Scientist: The target is a cupin domain-containing protein from Bacteroidales, possibly just one domain of it: MYFHTKANAVQSGRKLDFMRTKLLETAEKVGFNIDGRKMYSSPKTEIIHLDLKFGEVIEMHSNPFDVVFYILEGAGIIETPDEQITVEQDMCIEISAAEPRLIRNIGADSLRVLAVKIF

The starting design is a 94-residue minibinder: MSEEELFDKVEDFYRRALRKFRKEPPPRRPFRRALRTAREYRRSGDEFALLSFLGEAKAAFYYLRKFAKRPEYRGLYEEYRELMAELRRLEERR

Predicted starting complex, target first:
Amino acid sequence: MYFHTKANAVQSGRKLDFMRTKLLETAEKVGFNIDGRKMYSSPKTEIIHLDLKFGEVIEMHSNPFDVVFYILEGAGIIETPDEQITVEQDMCIEISAAEPRLIRNIGADSLRVLAVKIF
Amino acid sequence: MSEEELFDKVEDFYRRALRKFRKEPPPRRPFRRALRTAREYRRSGDEFALLSFLGEAKAAFYYLRKFAKRPEYRGLYEEYRELMAELRRLEERR
Repeated sequence: MYFHTKANAVQSGRKLDFMRTKLLETAEKVGFNIDGRKMYSSPKTEIIHLDLKFGEVIEMHSNPFDVVFYILEGAGIIETPDEQITVEQDMCIEISAAEPRLIRNIGADSLRVLAVKIF
Repeated sequence: MSEEELFDKVEDFYRRALRKFRKEPPPRRPFRRALRTAREYRRSGDEFALLSFLGEAKAAFYYLRKFAKRPEYRGLYEEYRELMAELRRLEERR
């Protein structure tokens, strides 16, 4: 049996109303050529899961708000007009509003990035 | 130069640049974004719209700079460099 009937109903009812979950495979797809998934959105914060395949690049662009990139997996380059840095798993990078950035996968495997928009 | 005069020059520049992009041009999308966000700022006066424009202007400049060695685009690059200097002064005064 996959669920206890009464206990699961209580847990999934009221308590689950205070916890909201999103699975990657069911998340809204965003972006055009890059696999991006909106995992969370609120007036203060948006979280996007980015999966850059071999050879993929998110071209130079900016936002009118701060963004934090956390590297979940892989290796890449993050470039601003005047700087570039090699990034790898478990690095955290903050980029200020109005500073454009480009993200490039330099590895043979996926570069997975959590982009956290701070409104 | 007044901010109104600066943004007249900015819009005129992007329109002319996009018309001149022909053989092996820079990517057009950053320039279209910069033009759109400049217009949004002029329409609204919103500081969020200004930040959007300033960021897109820097992104467009990044790409045009990479094409500056080509004779077709050198003049546009030199003109844009002067506009970027004015935009940076605007940004600093905020």

How does it sit?

Colleague: Its third helix lies across a patch made mostly of target loops. Binder F48 and L51 rest on target P64, and binder K58 and A59 on target P100. Binder Y62 contacts target M60, E79 and P81, hydrogen-bonding to E79. Binder Y63 lies against target M60 and hydrogen-bonds to its backbone, as binder R65 does to the backbone of target P81. All structures and binding outcomes here are computed, not measured.

Scientist: Might the Y62N/Y63L variant be expected to bind more poorly?

Colleague: Yes, far poorer binding is expected, with no reliable placement on the target. Both binder rings covering target M60 disappear. Asparagine probably falls short of target E79, and leucine's side chain cannot hydrogen-bond.

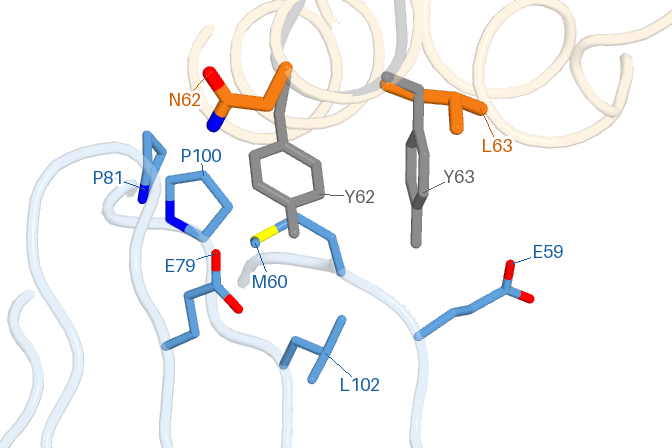
Y62N/Y63L overlaid on the earlier pose near target M60, E79 and P81, with old side chains gray, new ones orange and target residues blue. Dashes in these pictures mark polar contacts in a single prediction; the discussion ignores those that don't recur across predictions.

Scientist: Does R29N/E56L reduce affinity?

Colleague: Yes, predicted affinity falls sharply, and the docking becomes uncertain. Binder R29, in the second helix, has no stable contact, and binder E56, in the third, only grazes target S62, so contacts don't explain this.

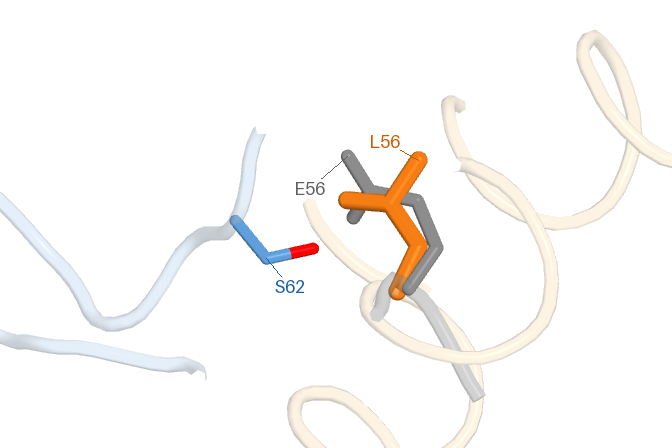
E56L beside target S62.

Scientist: What happens to binding in the Y62H/Y63F variant?

Colleague: It likely goes far down, without a dependable pose. Both binder positions keep rings but lose their hydroxyls, suggesting that rings alone are not enough at this pair.

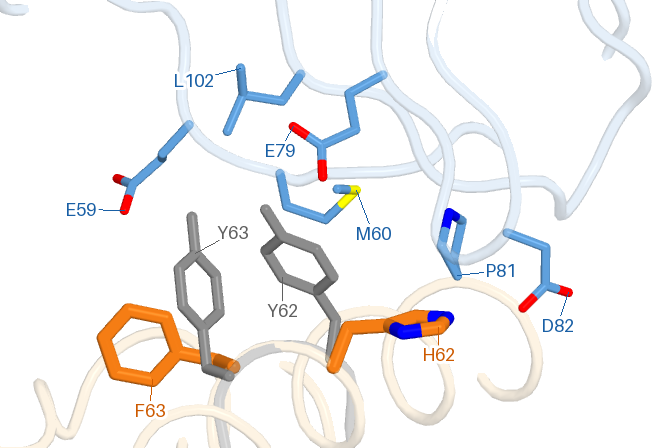
Y62H/Y63F overlaid on the earlier pose near target M60, E79 and P81.

Scientist: Might S52W/K58D be expected to weaken binding?

Colleague: Yes, it should bind more weakly, and its placement is unclear. Binder S52 just brushes target S62 and P64, where tryptophan may not fit. Aspartate at binder 58 shortens the chain lying on target P100 and brings negative charge near target E99. Either could be responsible.

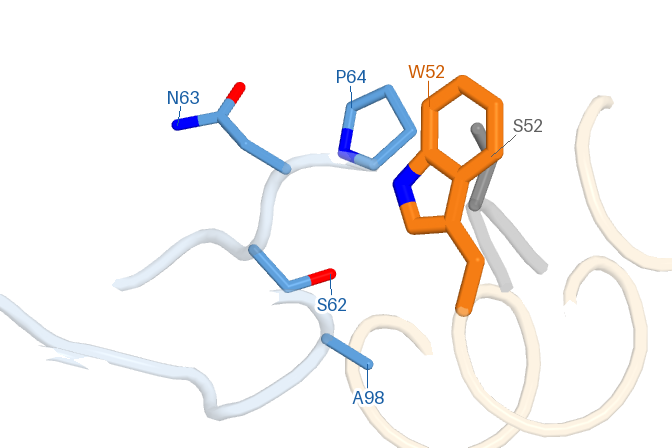
S52W near target S62 and P64.

Scientist: Does L51E alone lower affinity?

Colleague: Yes, predicted affinity drops steeply, and no convincing pose remains. Binder L51 covers the nonpolar ring of target P64, where a carboxylate would probably give up water without gaining a partner.

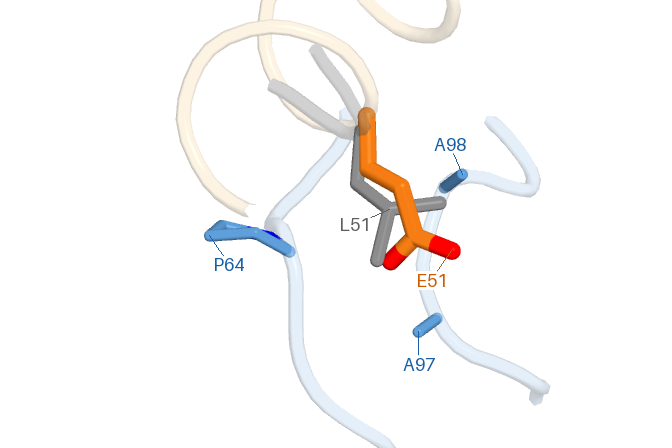
L51E near target P64, A97 and A98.

Scientist: What happens with F61H/Y62W?

Colleague: Binding likely stays put. Binder 61 makes no lasting contact either way. Binder W62 loses the hydrogen bond to target E79 but still touches target M60, E79 and P81 and adds L102, while binder K58 reaches target P81. Broader packing may offset the lost bond. The starting design remains the best design so far.

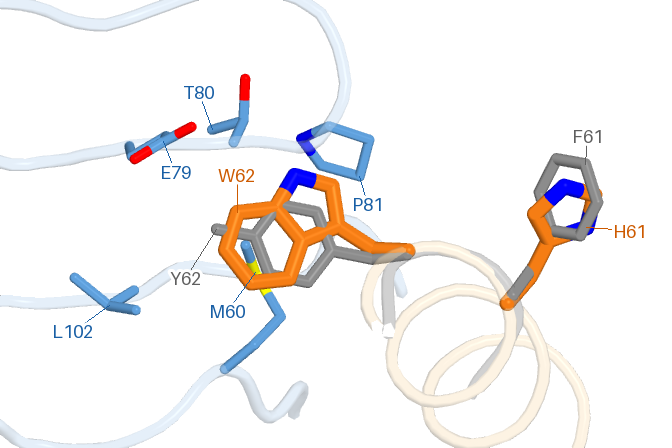
F61H/Y62W near target M60, E79, P81 and L102.

Scientist: Might R33Y/E56L bind more poorly?

Colleague: Yes, much poorer binding is expected, with no settled pose. Binder R33, in the second helix, only skims target M60. Both variants containing E56L fare badly, which casts suspicion on leucine beside polar target S62, though neither isolates it.

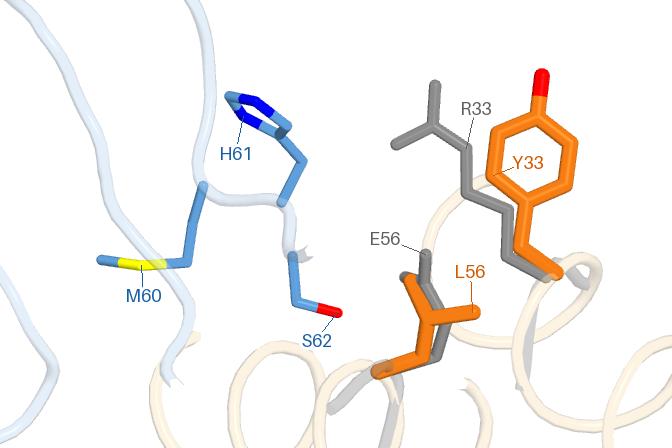
R33Y/E56L overlaid on the earlier pose near target M60 and S62.

Scientist: Does F48Y/A59P reduce affinity?

Colleague: Yes, modelled affinity decreases greatly, and the complex is uncertain. Tyrosine preserves the binder ring that meets target P64. The likelier cause is proline, which lacks a backbone NH and could kink the binder helix where it meets target P100.

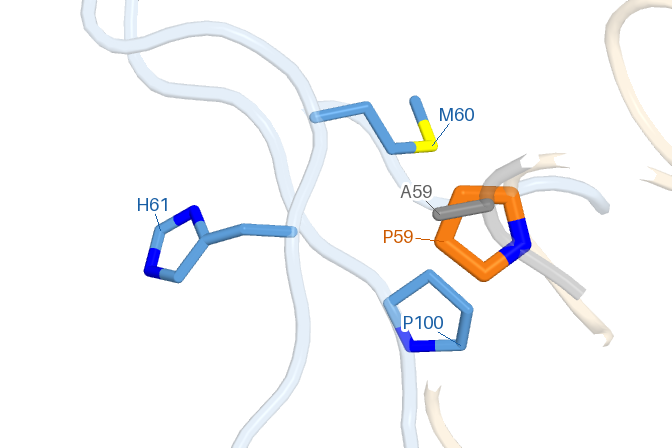
A59P near target M60, H61 and P100.

Scientist: What happens to binding with R33K/E56K?

Colleague: It likely drops a long way, again without a trustworthy pose. The original binder residues hardly reach target M60 and S62, so contacts offer little explanation. Reversing the charge at binder 56 might disturb the binder's own arginine-rich surface.

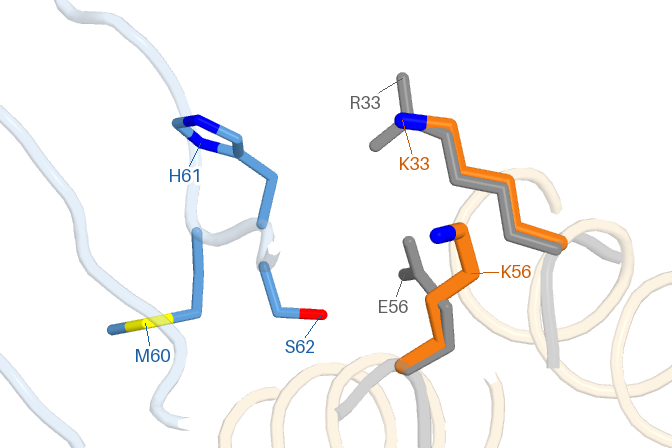
R33K/E56K overlaid on the earlier pose near target M60 and S62.

Scientist: Might R65Y be expected to bind more poorly?

Colleague: Yes, poorer binding is expected, and the placement is doubtful. Binder R65 hydrogen-bonds to the backbone of target P81, next to acidic D82. Tyrosine lacks the flexible reach and positive charge that seem to suit this spot.

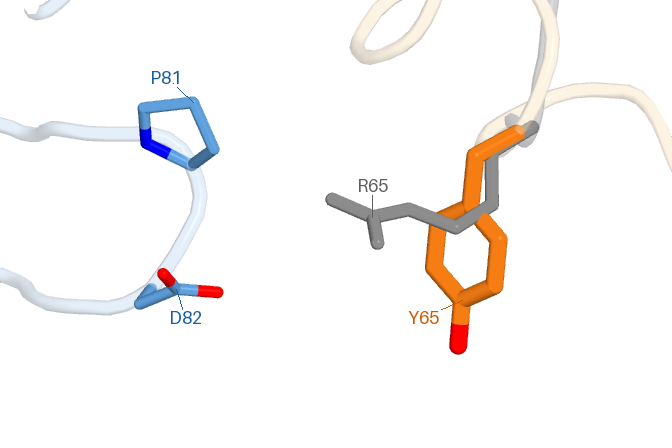
R65Y near target P81 and D82.

Scientist: Does S52R/Y63L lower affinity?

Colleague: Yes, predicted affinity falls heavily, with no clear docking. Arginine at binder 52 may crowd target S62 and P64, and leucine at binder 63 gives up the hydrogen bond to target M60's backbone. Their effects can't be separated.

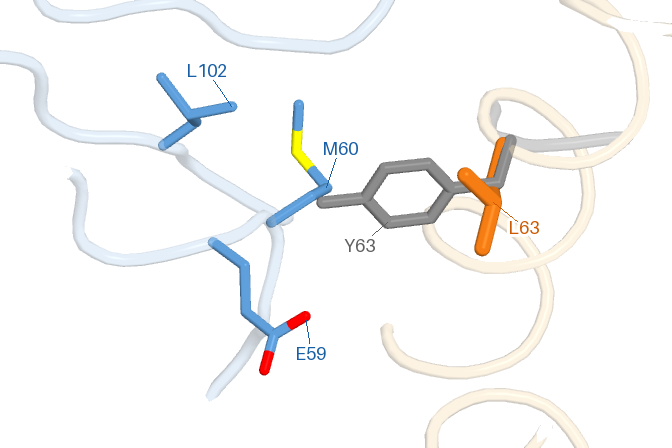
Y63L overlaid on the earlier pose near target E59 and M60.

Scientist: What happens to binding in the P26V variant?

Colleague: It likely goes up a great deal, making this the best design so far. In the binder's second helix, P26 has no consistent contact, whereas V26 rests against target E59. Binder R33 also gains a hydrogen bond to target M60's backbone. Removing a rigid proline may let this region settle closer.

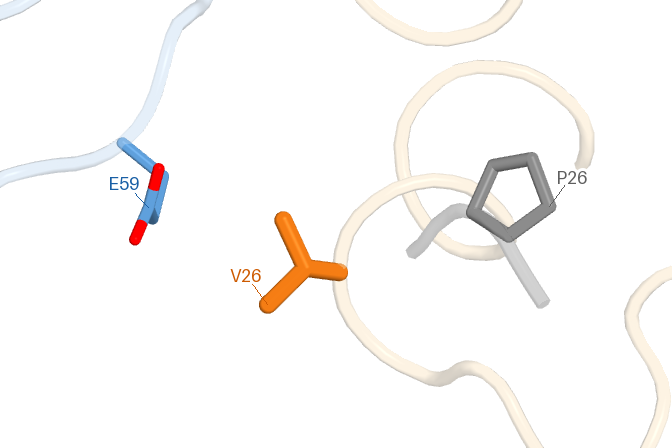
P26V beside target E59, with the old binder overlaid on the new pose.

Scientist: With V26 carried forward, might Y62R/Y63H bind more poorly?

Colleague: Yes, far poorer binding is expected, and no credible pose emerges. In the best design so far, both binder tyrosines cover target M60, with Y62 hydrogen-bonding to target E79 and Y63 to target E59 and M60's backbone. Arginine could in principle pair with glutamate, but these replacements apparently cannot reproduce that fit.

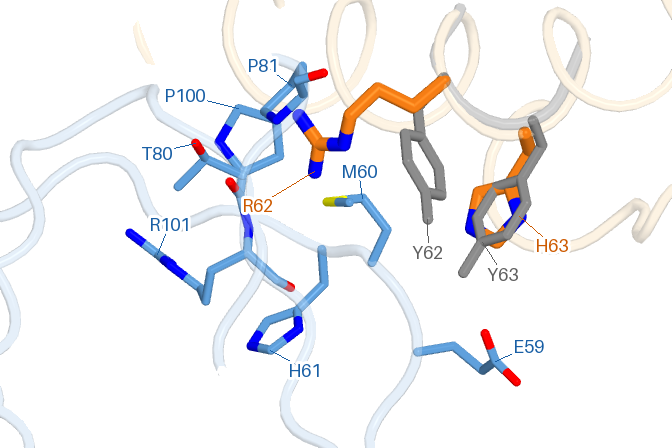
Y62R/Y63H overlaid on the earlier pose near target E59, M60 and P81.

Scientist: Does V26D/Y80H reduce affinity?

Colleague: Yes, computed affinity decreases sharply. Binder D26 loses the contact with target E59, plausibly through charge repulsion, while binder 80, in the fourth helix, has no regular contact either way. Binder R33 and A59 lose their interactions with target M60. A new salt bridge from binder K58 to target E99 evidently doesn't compensate.

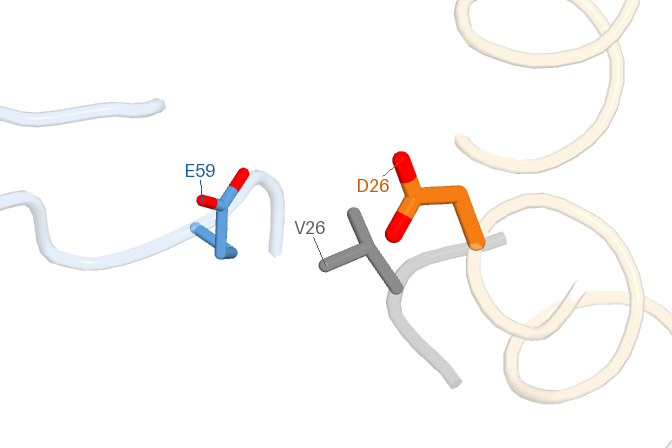
V26D beside target E59.

Scientist: What happens when F48Y/A59I is added to the P26V design?

Colleague: Binding likely goes up, and this becomes the best design so far. Binder Y48 stays on target P64, while binder I59 keeps alanine's contacts with target M60 and P100 and adds H61, perhaps filling spare room. Binder L51 reaches target A97, binder Y62 regains target P81, and binder K58 forms a salt bridge with target E99. In exchange, binder V26 and Y63 lose their interactions with target E59, and binder R33 loses its bond to target M60. Neither replacement can take sole credit.

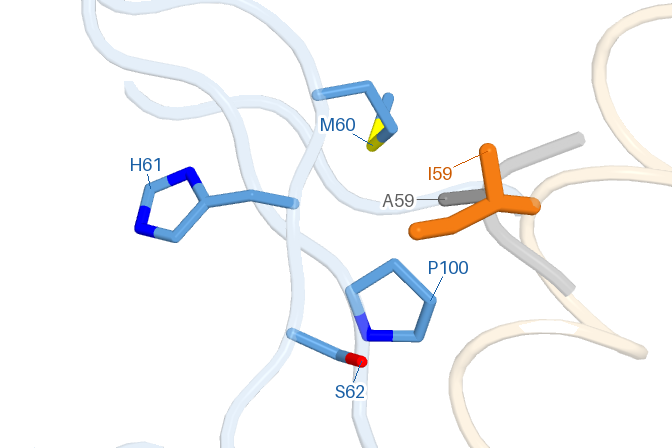
A59I near target M60, H61 and P100.

Scientist: Might K58M, on that design, be expected to bind more poorly?

Colleague: Yes, much poorer binding is expected. Binder K58 lies along target P100, hydrogen-bonds to the backbone of target A98 and pairs with target E99. Methionine touches A98 and P100 but makes neither polar interaction, so lysine's charged tip appears important.

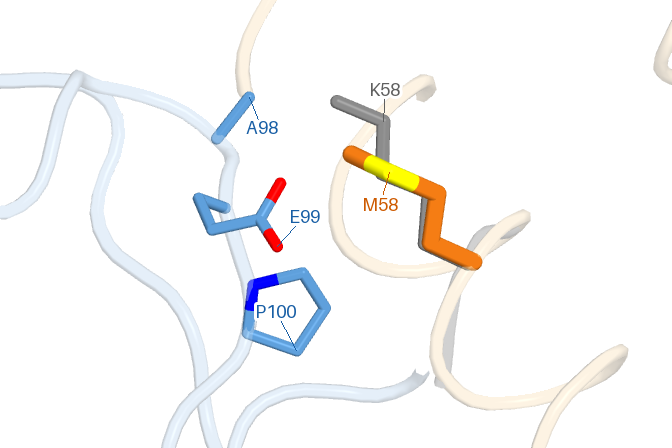
K58M near target A98, E99 and P100.

Scientist: Which design is best overall?

Colleague: P26V/F48Y/A59I, with a confidently modelled interface and far better predicted binding than the start: MSEEELFDKVEDFYRRALRKFRKEPVPRRPFRRALRTAREYRRSGDEYALLSFLGEAKIAFYYLRKFAKRPEYRGLYEEYRELMAELRRLEERR

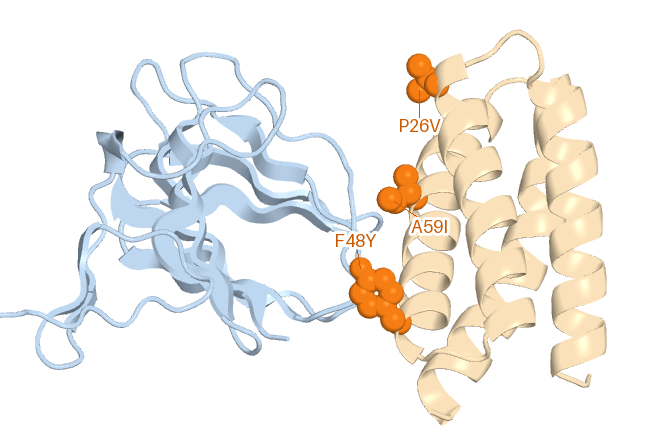
The final complex, with the target pale blue, the binder pale orange and side chains differing from the start as orange spheres.

Scientist: So what does this target want from a binder?

Colleague: The predictions favor an unbroken helix with nonpolar contacts and well-placed charges. Binder 48 and 51 suit an aromatic ring and leucine over target P64, and binder 59 suits isoleucine against target M60, H61 and P100. Binder 62 favors a large aromatic, tyrosine or possibly tryptophan, across target M60, E79 and P81. Lysine at binder 58 and arginine at binder 65 form salt bridges with target E99 and D82. Valine is favored at binder 26, although its direct contact doesn't persist.

They argue against glutamate at binder 51, losing the positive charge at 58 or 65 and, less firmly, aspartate at 26, proline at 59 or bulk at 52. Binder E56 and Y63 are safest kept, though neither is ever replaced alone.